A phenylalanine on an edge strand, with two helices close by, marked the site studied here on N-acetylglutamate synthase from Acinetobacter. The binder was a 77-residue miniprotein.

Target sequence: MLFKYALDQFLIQKIDELPEQIIELSLVSQNEGFRFINRLIDEYQSGQNCFDQEGEALYSMQYANQLIAIGGINTTLNKDMGRLRRFYVHPEYRRHGMGELLLRAIEEHAKKYFNEIVLYTDTHRAAAFYKKMGYSETNIPNSNFSKRMK

Starting binder: NEKDLFMVALRLENKYSDSVDYLVVPPDVDLEEVLKEVLEYMKVKKITIEVKTKDKERLEKVKEIGKKFGIEVIEEN

Folding the sequences together gives this model.
Amino acid sequence: MLFKYALDQFLIQKIDELPEQIIELSLVSQNEGFRFINRLIDEYQSGQNCFDQEGEALYSMQYANQLIAIGGINTTLNKDMGRLRRFYVHPEYRRHGMGELLLRAIEEHAKKYFNEIVLYTDTHRAAAFYKKMGYSETNIPNSNFSKRMK
Amino acid sequence: NEKDLFMVALRLENKYSDSVDYLVVPPDVDLEEVLKEVLEYMKVKKITIEVKTKDKERLEKVKEIGKKFGIEVIEEN
């Protein structure tokens, strides 16, 4: 009973393996019209992108053994610059700052390796979220938002 | 509404790696009991309490718990 408090909370962790629960999250994301979680799975399974290069990381958010969010940071050709990738929060858990906490965890990791984070998004909701989190529009190639870490 | 936001998270620095985990403590969960469980059962080298709220009484309660455990409390805006 007492041990249960810590295990029943929302837990954000760096992960070294893609959890099996990612399949259910991918179906949820497809229902919203997104395909990038499917690409995450395909690229991870093929070895094309396992978020395992220096400075890279993949983070999960879990609640009661359910995967409710995922997100990561990849390297770019510019070693001072990391790319936020595969950032998704289950729609039922988008309230009360959960996406904010996940992004902050990724940024805290990324600032140890990169001076700037870039990303690309084509939805108004995501753009508004990133602006709230201190990202600004950018002309950096293959990106439309960026934030300096240092 | 953002006016009513009260969020507490424990920033957990792992003892045997350089990774950092976050444990979110909902408002209806006893923060002190969660801290006791973390300290007893988890392999952490440092805990920081992060709090985001406009409720000054709730903020002071969190700060008081931080002092009791010797844990830094950081306010987020």

All structures and effects on binding were computed, not measured. At the start, the binder's second strand paired with the target backbone at that phenylalanine, F10, and at I12. Its first helix lay against target Y5, and its charged side chains met target E100, R104 and E108.

Round 1 changed P to L at position 26, a loop residue that grazed target Q9, and L to K at position 39, which had no lasting target contact. This form was predicted to grip the target far more tightly, and both changes were kept. L26 made a backbone hydrogen bond to target Q9 and rested on F10, while K39 stayed out of contact. Replacing proline frees a backbone NH, so position 26 was the likelier contributor.

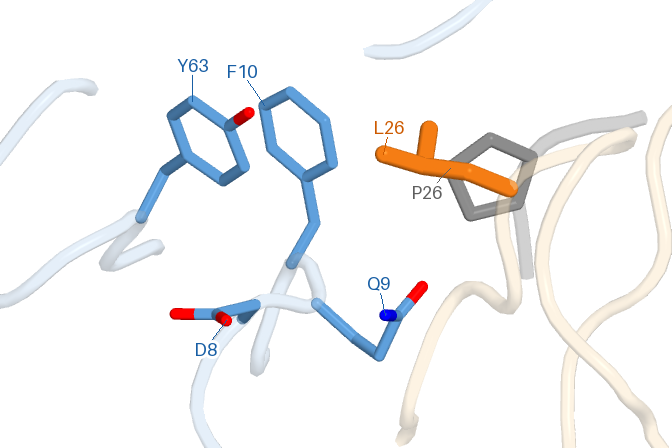
P to L at position 26 beside target Q9 and F10, with the old side chain gray, the new one orange and target residues blue. Here and below, any dashes link polar atoms that lie close in one sampled model; the discussion ignores those that don't recur across predictions.

Round 2 changed M to R at position 7, which lay on target G97 and L101, and K to R at position 52, which paired with target E100. Given these strand changes, the binder was expected to bind better, and both were carried forward. R7 hydrogen-bonded to the G97 backbone, and R52 kept the salt bridge. The new bond may have outweighed the cost of placing R7 near positively charged target R104.

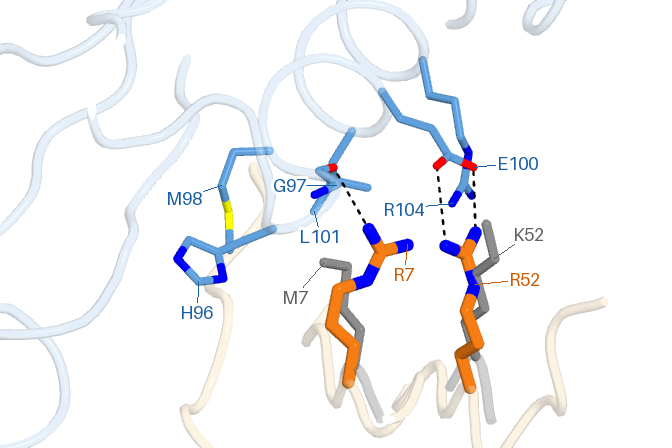
M to R at position 7 and K to R at position 52, with target G97, E100, L101 and R104.

Round 3 altered the second strand: D to N at position 21, against target Q13, and V to L at position 24, against target F10 and M98. The variant tied on predicted affinity with the best design so far and was set aside. N21 bonded to the target K14 backbone and L24 reached L101, but the added contacts brought no evident gain.

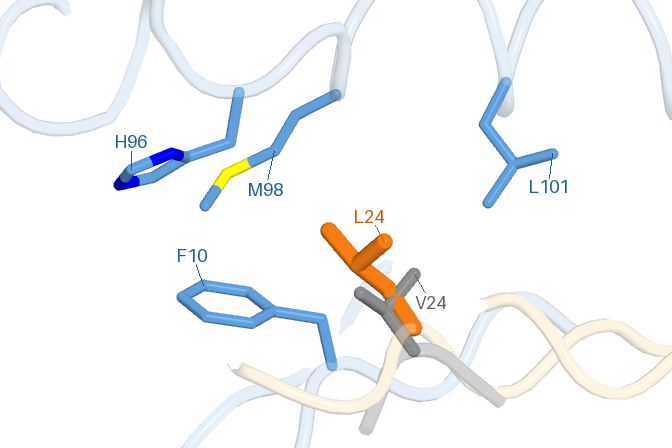
V to L at position 24, with target F10, M98 and L101.

Round 4 changed E to L at position 2, a loop residue with no steady partner, and D to I at position 21, next to target Q13. The pair greatly weakened modelled binding and was dropped. Binder L2 only brushed target R95 and H96, and I21 hardly met L11 through Q13. A branched hydrophobic side chain may have suited the polar Q13 poorly.

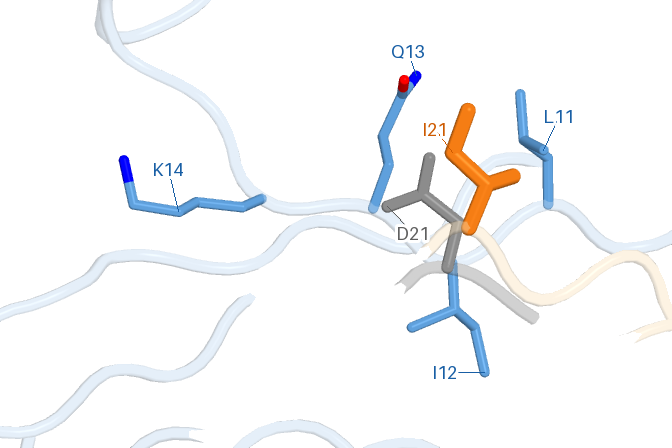
D to I at position 21, with target L11 through K14.

Round 5 changed L to G at position 5, by then without a steady contact, and E to A at position 33, on target Y5. The result was a comparable binder by prediction, and neither change was kept. A33 still touched Y5, suggesting that this helix contact did not need a charge.

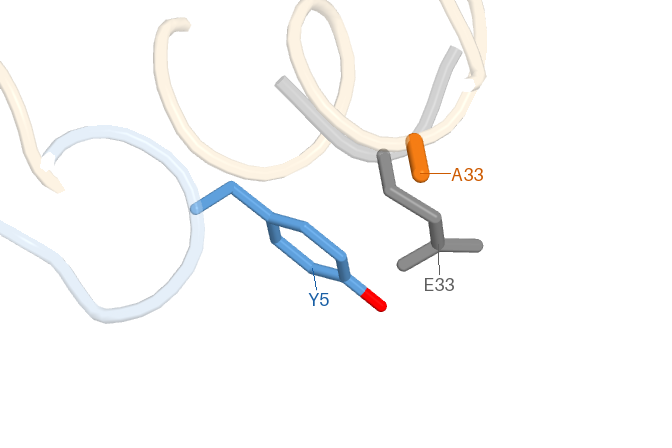
E to A at position 33, with target Y5.

Round 6 changed D to E at position 21, beside target Q13, and M to F at position 42, a loop residue off the interface. This form was computed to hold the target less tightly. E21 stayed on Q13 and F42 gained target F3 and A6, so the contacts did not explain the loss.

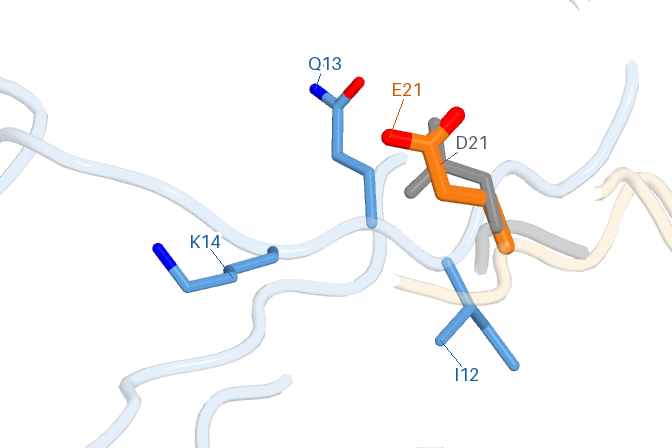
D to E at position 21, with target I12, Q13 and K14.

Round 7 changed D to I at position 18, whose backbone bonded to target K112, and L to I at position 26, which met target Q9 and F10. With these loop changes, the binder was expected to bind far worse. No reliable pose emerged. Isoleucine branches close to the backbone and might have strained either loop.

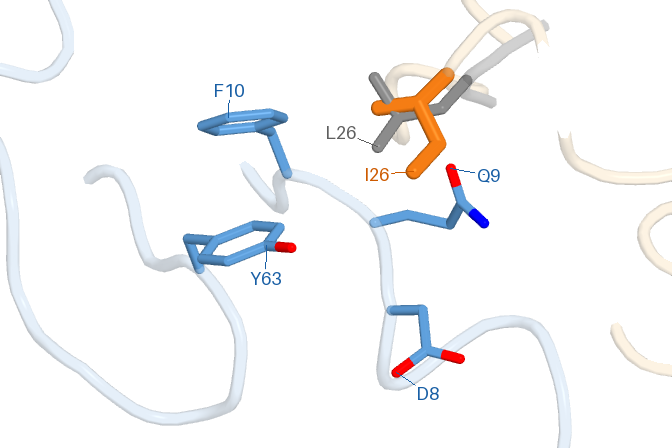
L to I at position 26, with target D8, Q9 and F10.

Round 8, still built on the round 2 design, changed D to S at position 21, on target Q13, and V to L at position 24, on target F10 and M98. The variant won on predicted affinity and became the best design so far. Both residues kept their partners, and binder A9 settled on target L101. Only position 21 differed from the round 3 variant, so serine was favored over asparagine, perhaps because a smaller polar group fitted better beside Q13.

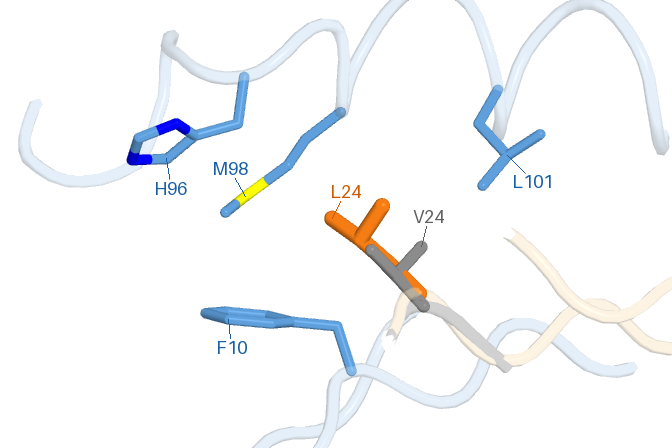
V to L at position 24, with target F10, H96, M98 and L101.

Round 9 changed V to N at position 20, which leaned on target E108, and S to D at position 21, beside Q13. Together they sharply weakened computed binding. D21 gained a hydrogen bond to Q13, but N20 left E108, and binder R11 and Y22 lost their bonds to it too. Disruption around that glutamate was a plausible cause, although losing the serine may have contributed.

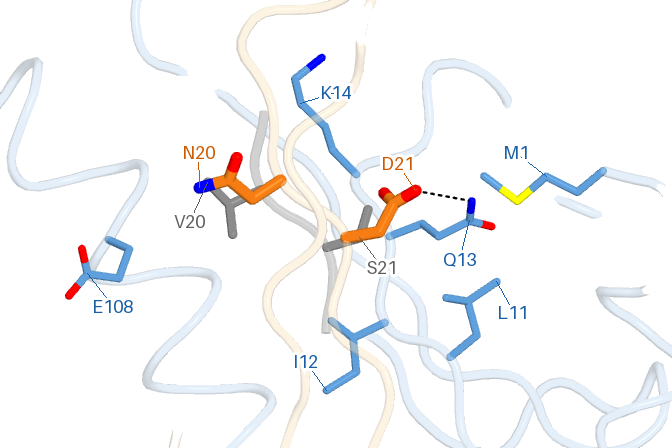
V to N at position 20 and S to D at position 21, with target Q13, K14 and E108.

Round 10 changed D to Q at position 4, which skimmed target H96, and R to H at position 11, the first strand's salt bridge to target E108. This gave a weaker predicted binder than the best design so far. Neither new residue held a contact, and the bonds to target G97 and K112 also vanished. Histidine, shorter and mostly neutral, probably could not stand in for arginine.

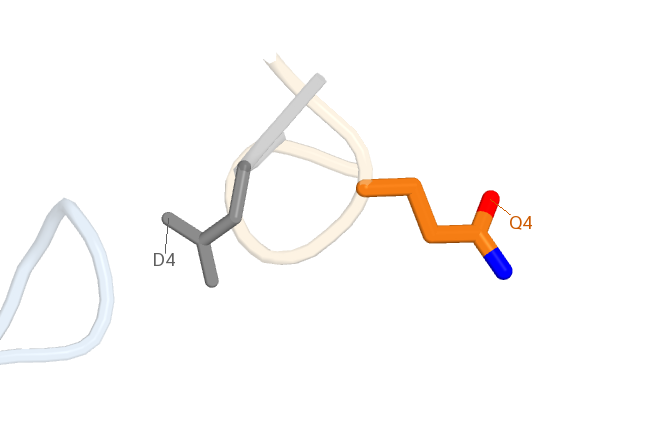
D to Q at position 4, with the old binder laid onto the new pose and no target residue near enough to draw.

Round 11 changed S to D at position 21, on target Q13, and E to K at position 76, a loop residue paired with target R104. This form was predicted to grip far less tightly. D21 still met Q13, but K76 lost the salt bridge. Putting a positive charge near an arginine likely hurt, though its share could not be separated from that of D21.

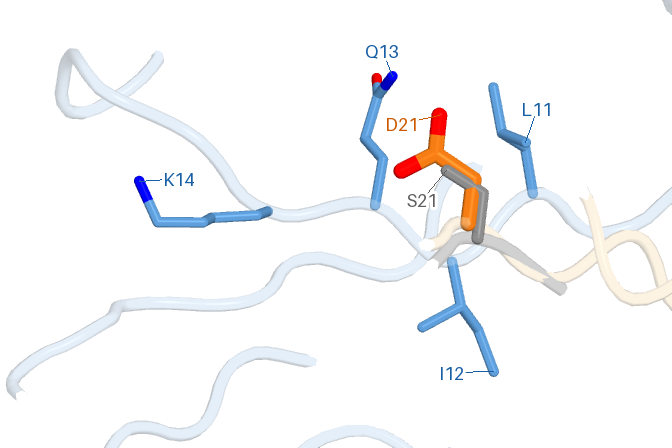
S to D at position 21, with target L11 through K14.

Round 12 changed R to F at position 11, the partner of target E108, and Y to I at position 41, a helix residue lying on target L2 and F3. So altered, the binder was expected to bind much worse. It could not be placed with confidence. Phenylalanine cannot form a salt bridge and isoleucine lacks tyrosine's broad ring, so either loss might have mattered.

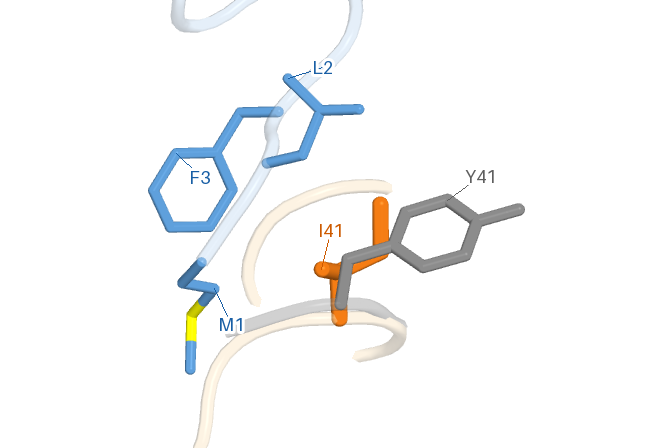
Y to I at position 41, with target M1, L2 and F3.

Round 13 changed D to Q at position 18, bonded through its backbone to target K112, and E to I at position 37, which lay along target F3 to Y5 and hydrogen-bonded to the backbone of K4, Y5 and A6. Against the best design so far, the variant lost on modelled affinity. Q18 kept its bond, but I37 touched only A6, and binder E33 and V34 came off Y5. The glutamate had probably anchored the helix by accepting bonds from backbone NH groups where the target's own helix began.

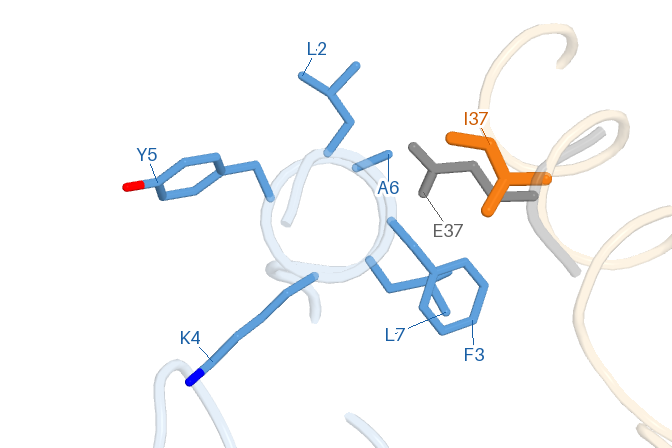
E to I at position 37, with target F3, K4, Y5 and A6.

Round 14 changed D to G at position 4, at the fringe of target H96, and L to F at position 24, on target F10 and M98. The changes weakened predicted binding. G4 had no steady partner, while F24 kept its contacts and added target H96 and L101. The ring may have crowded the patch, or glycine may have loosened the loop.

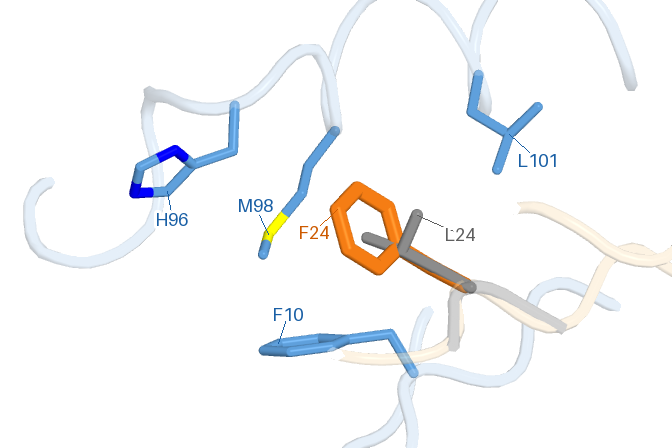
L to F at position 24, with target F10, H96, M98 and L101.

Round 15 changed L to E at position 23, nestled against target A6, Q9 and L11, and E to L at position 33, on target Y5. The outcome was a far weaker binder by prediction, with no dependable pose. Since position 33 had tolerated alanine, the likelier cause was a charge forced into the largely hydrophobic seat of L23.

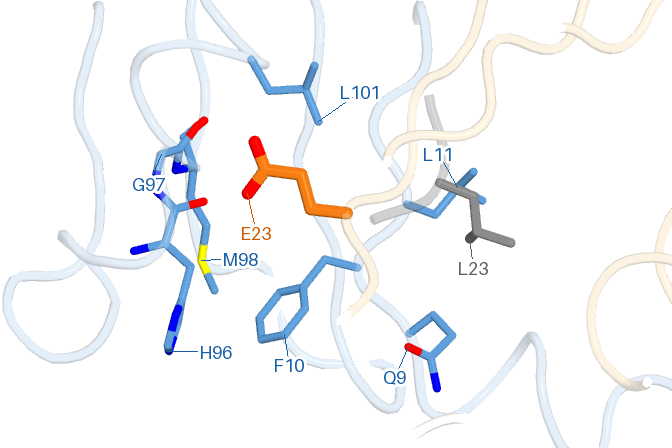
L to E at position 23, with the variant laid onto the earlier design's pose beside target Q9, F10 and L11.

Round 16 changed L to F at position 23 and E to N at position 33, again the residues facing target A6, Q9 and L11 and target Y5, respectively. This form was computed to grip less tightly. Both new residues kept the same partners, so the contacts left the loss unexplained, though the ring may have fitted less well.

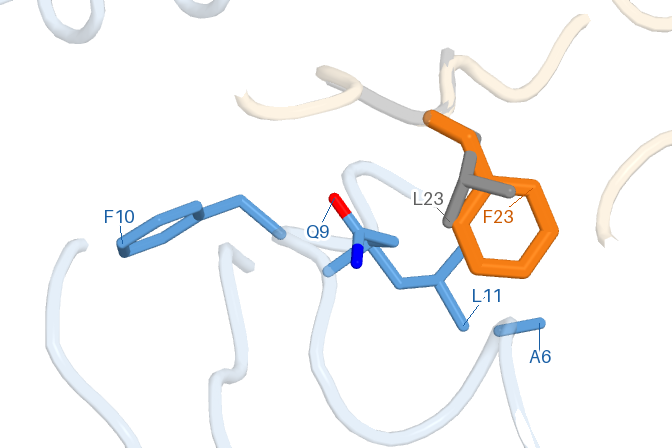
L to F at position 23, with target A6, Q9 and L11.

The best design overall came from round 8 and was predicted to bind far better than the start. It carried R7, S21, L24, L26, K39 and R52.

Final binder: NEKDLFRVALRLENKYSDSVSYLLVLPDVDLEEVLKEVKEYMKVKKITIEVRTKDKERLEKVKEIGKKFGIEVIEEN

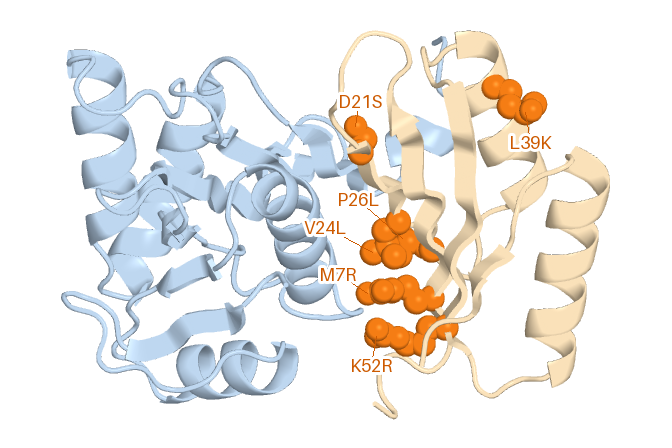
The final complex, with the target pale blue, the binder pale orange and side chains that differ from the start as orange spheres.

The predictions favored a binder strand paired with target F10 and I12, carrying a small polar serine at 21 and leucines at 23 and 24, followed by a loop leucine at 26 on F10. Around it they favored V20, Y22 and R11 at target E108, arginines at 7 and 52 near target E100, glutamates at 50 and 76 facing target R104, and E37 and Y41 holding the helix against the target's N-terminal end. Because changes came in pairs, most single preferences remained inferences. On that evidence, the things to avoid were acidic or branched hydrophobic residues at 21, charge at 23, aromatic rings at 23 or 24, and the removal of charged anchors at 11, 37 or 76.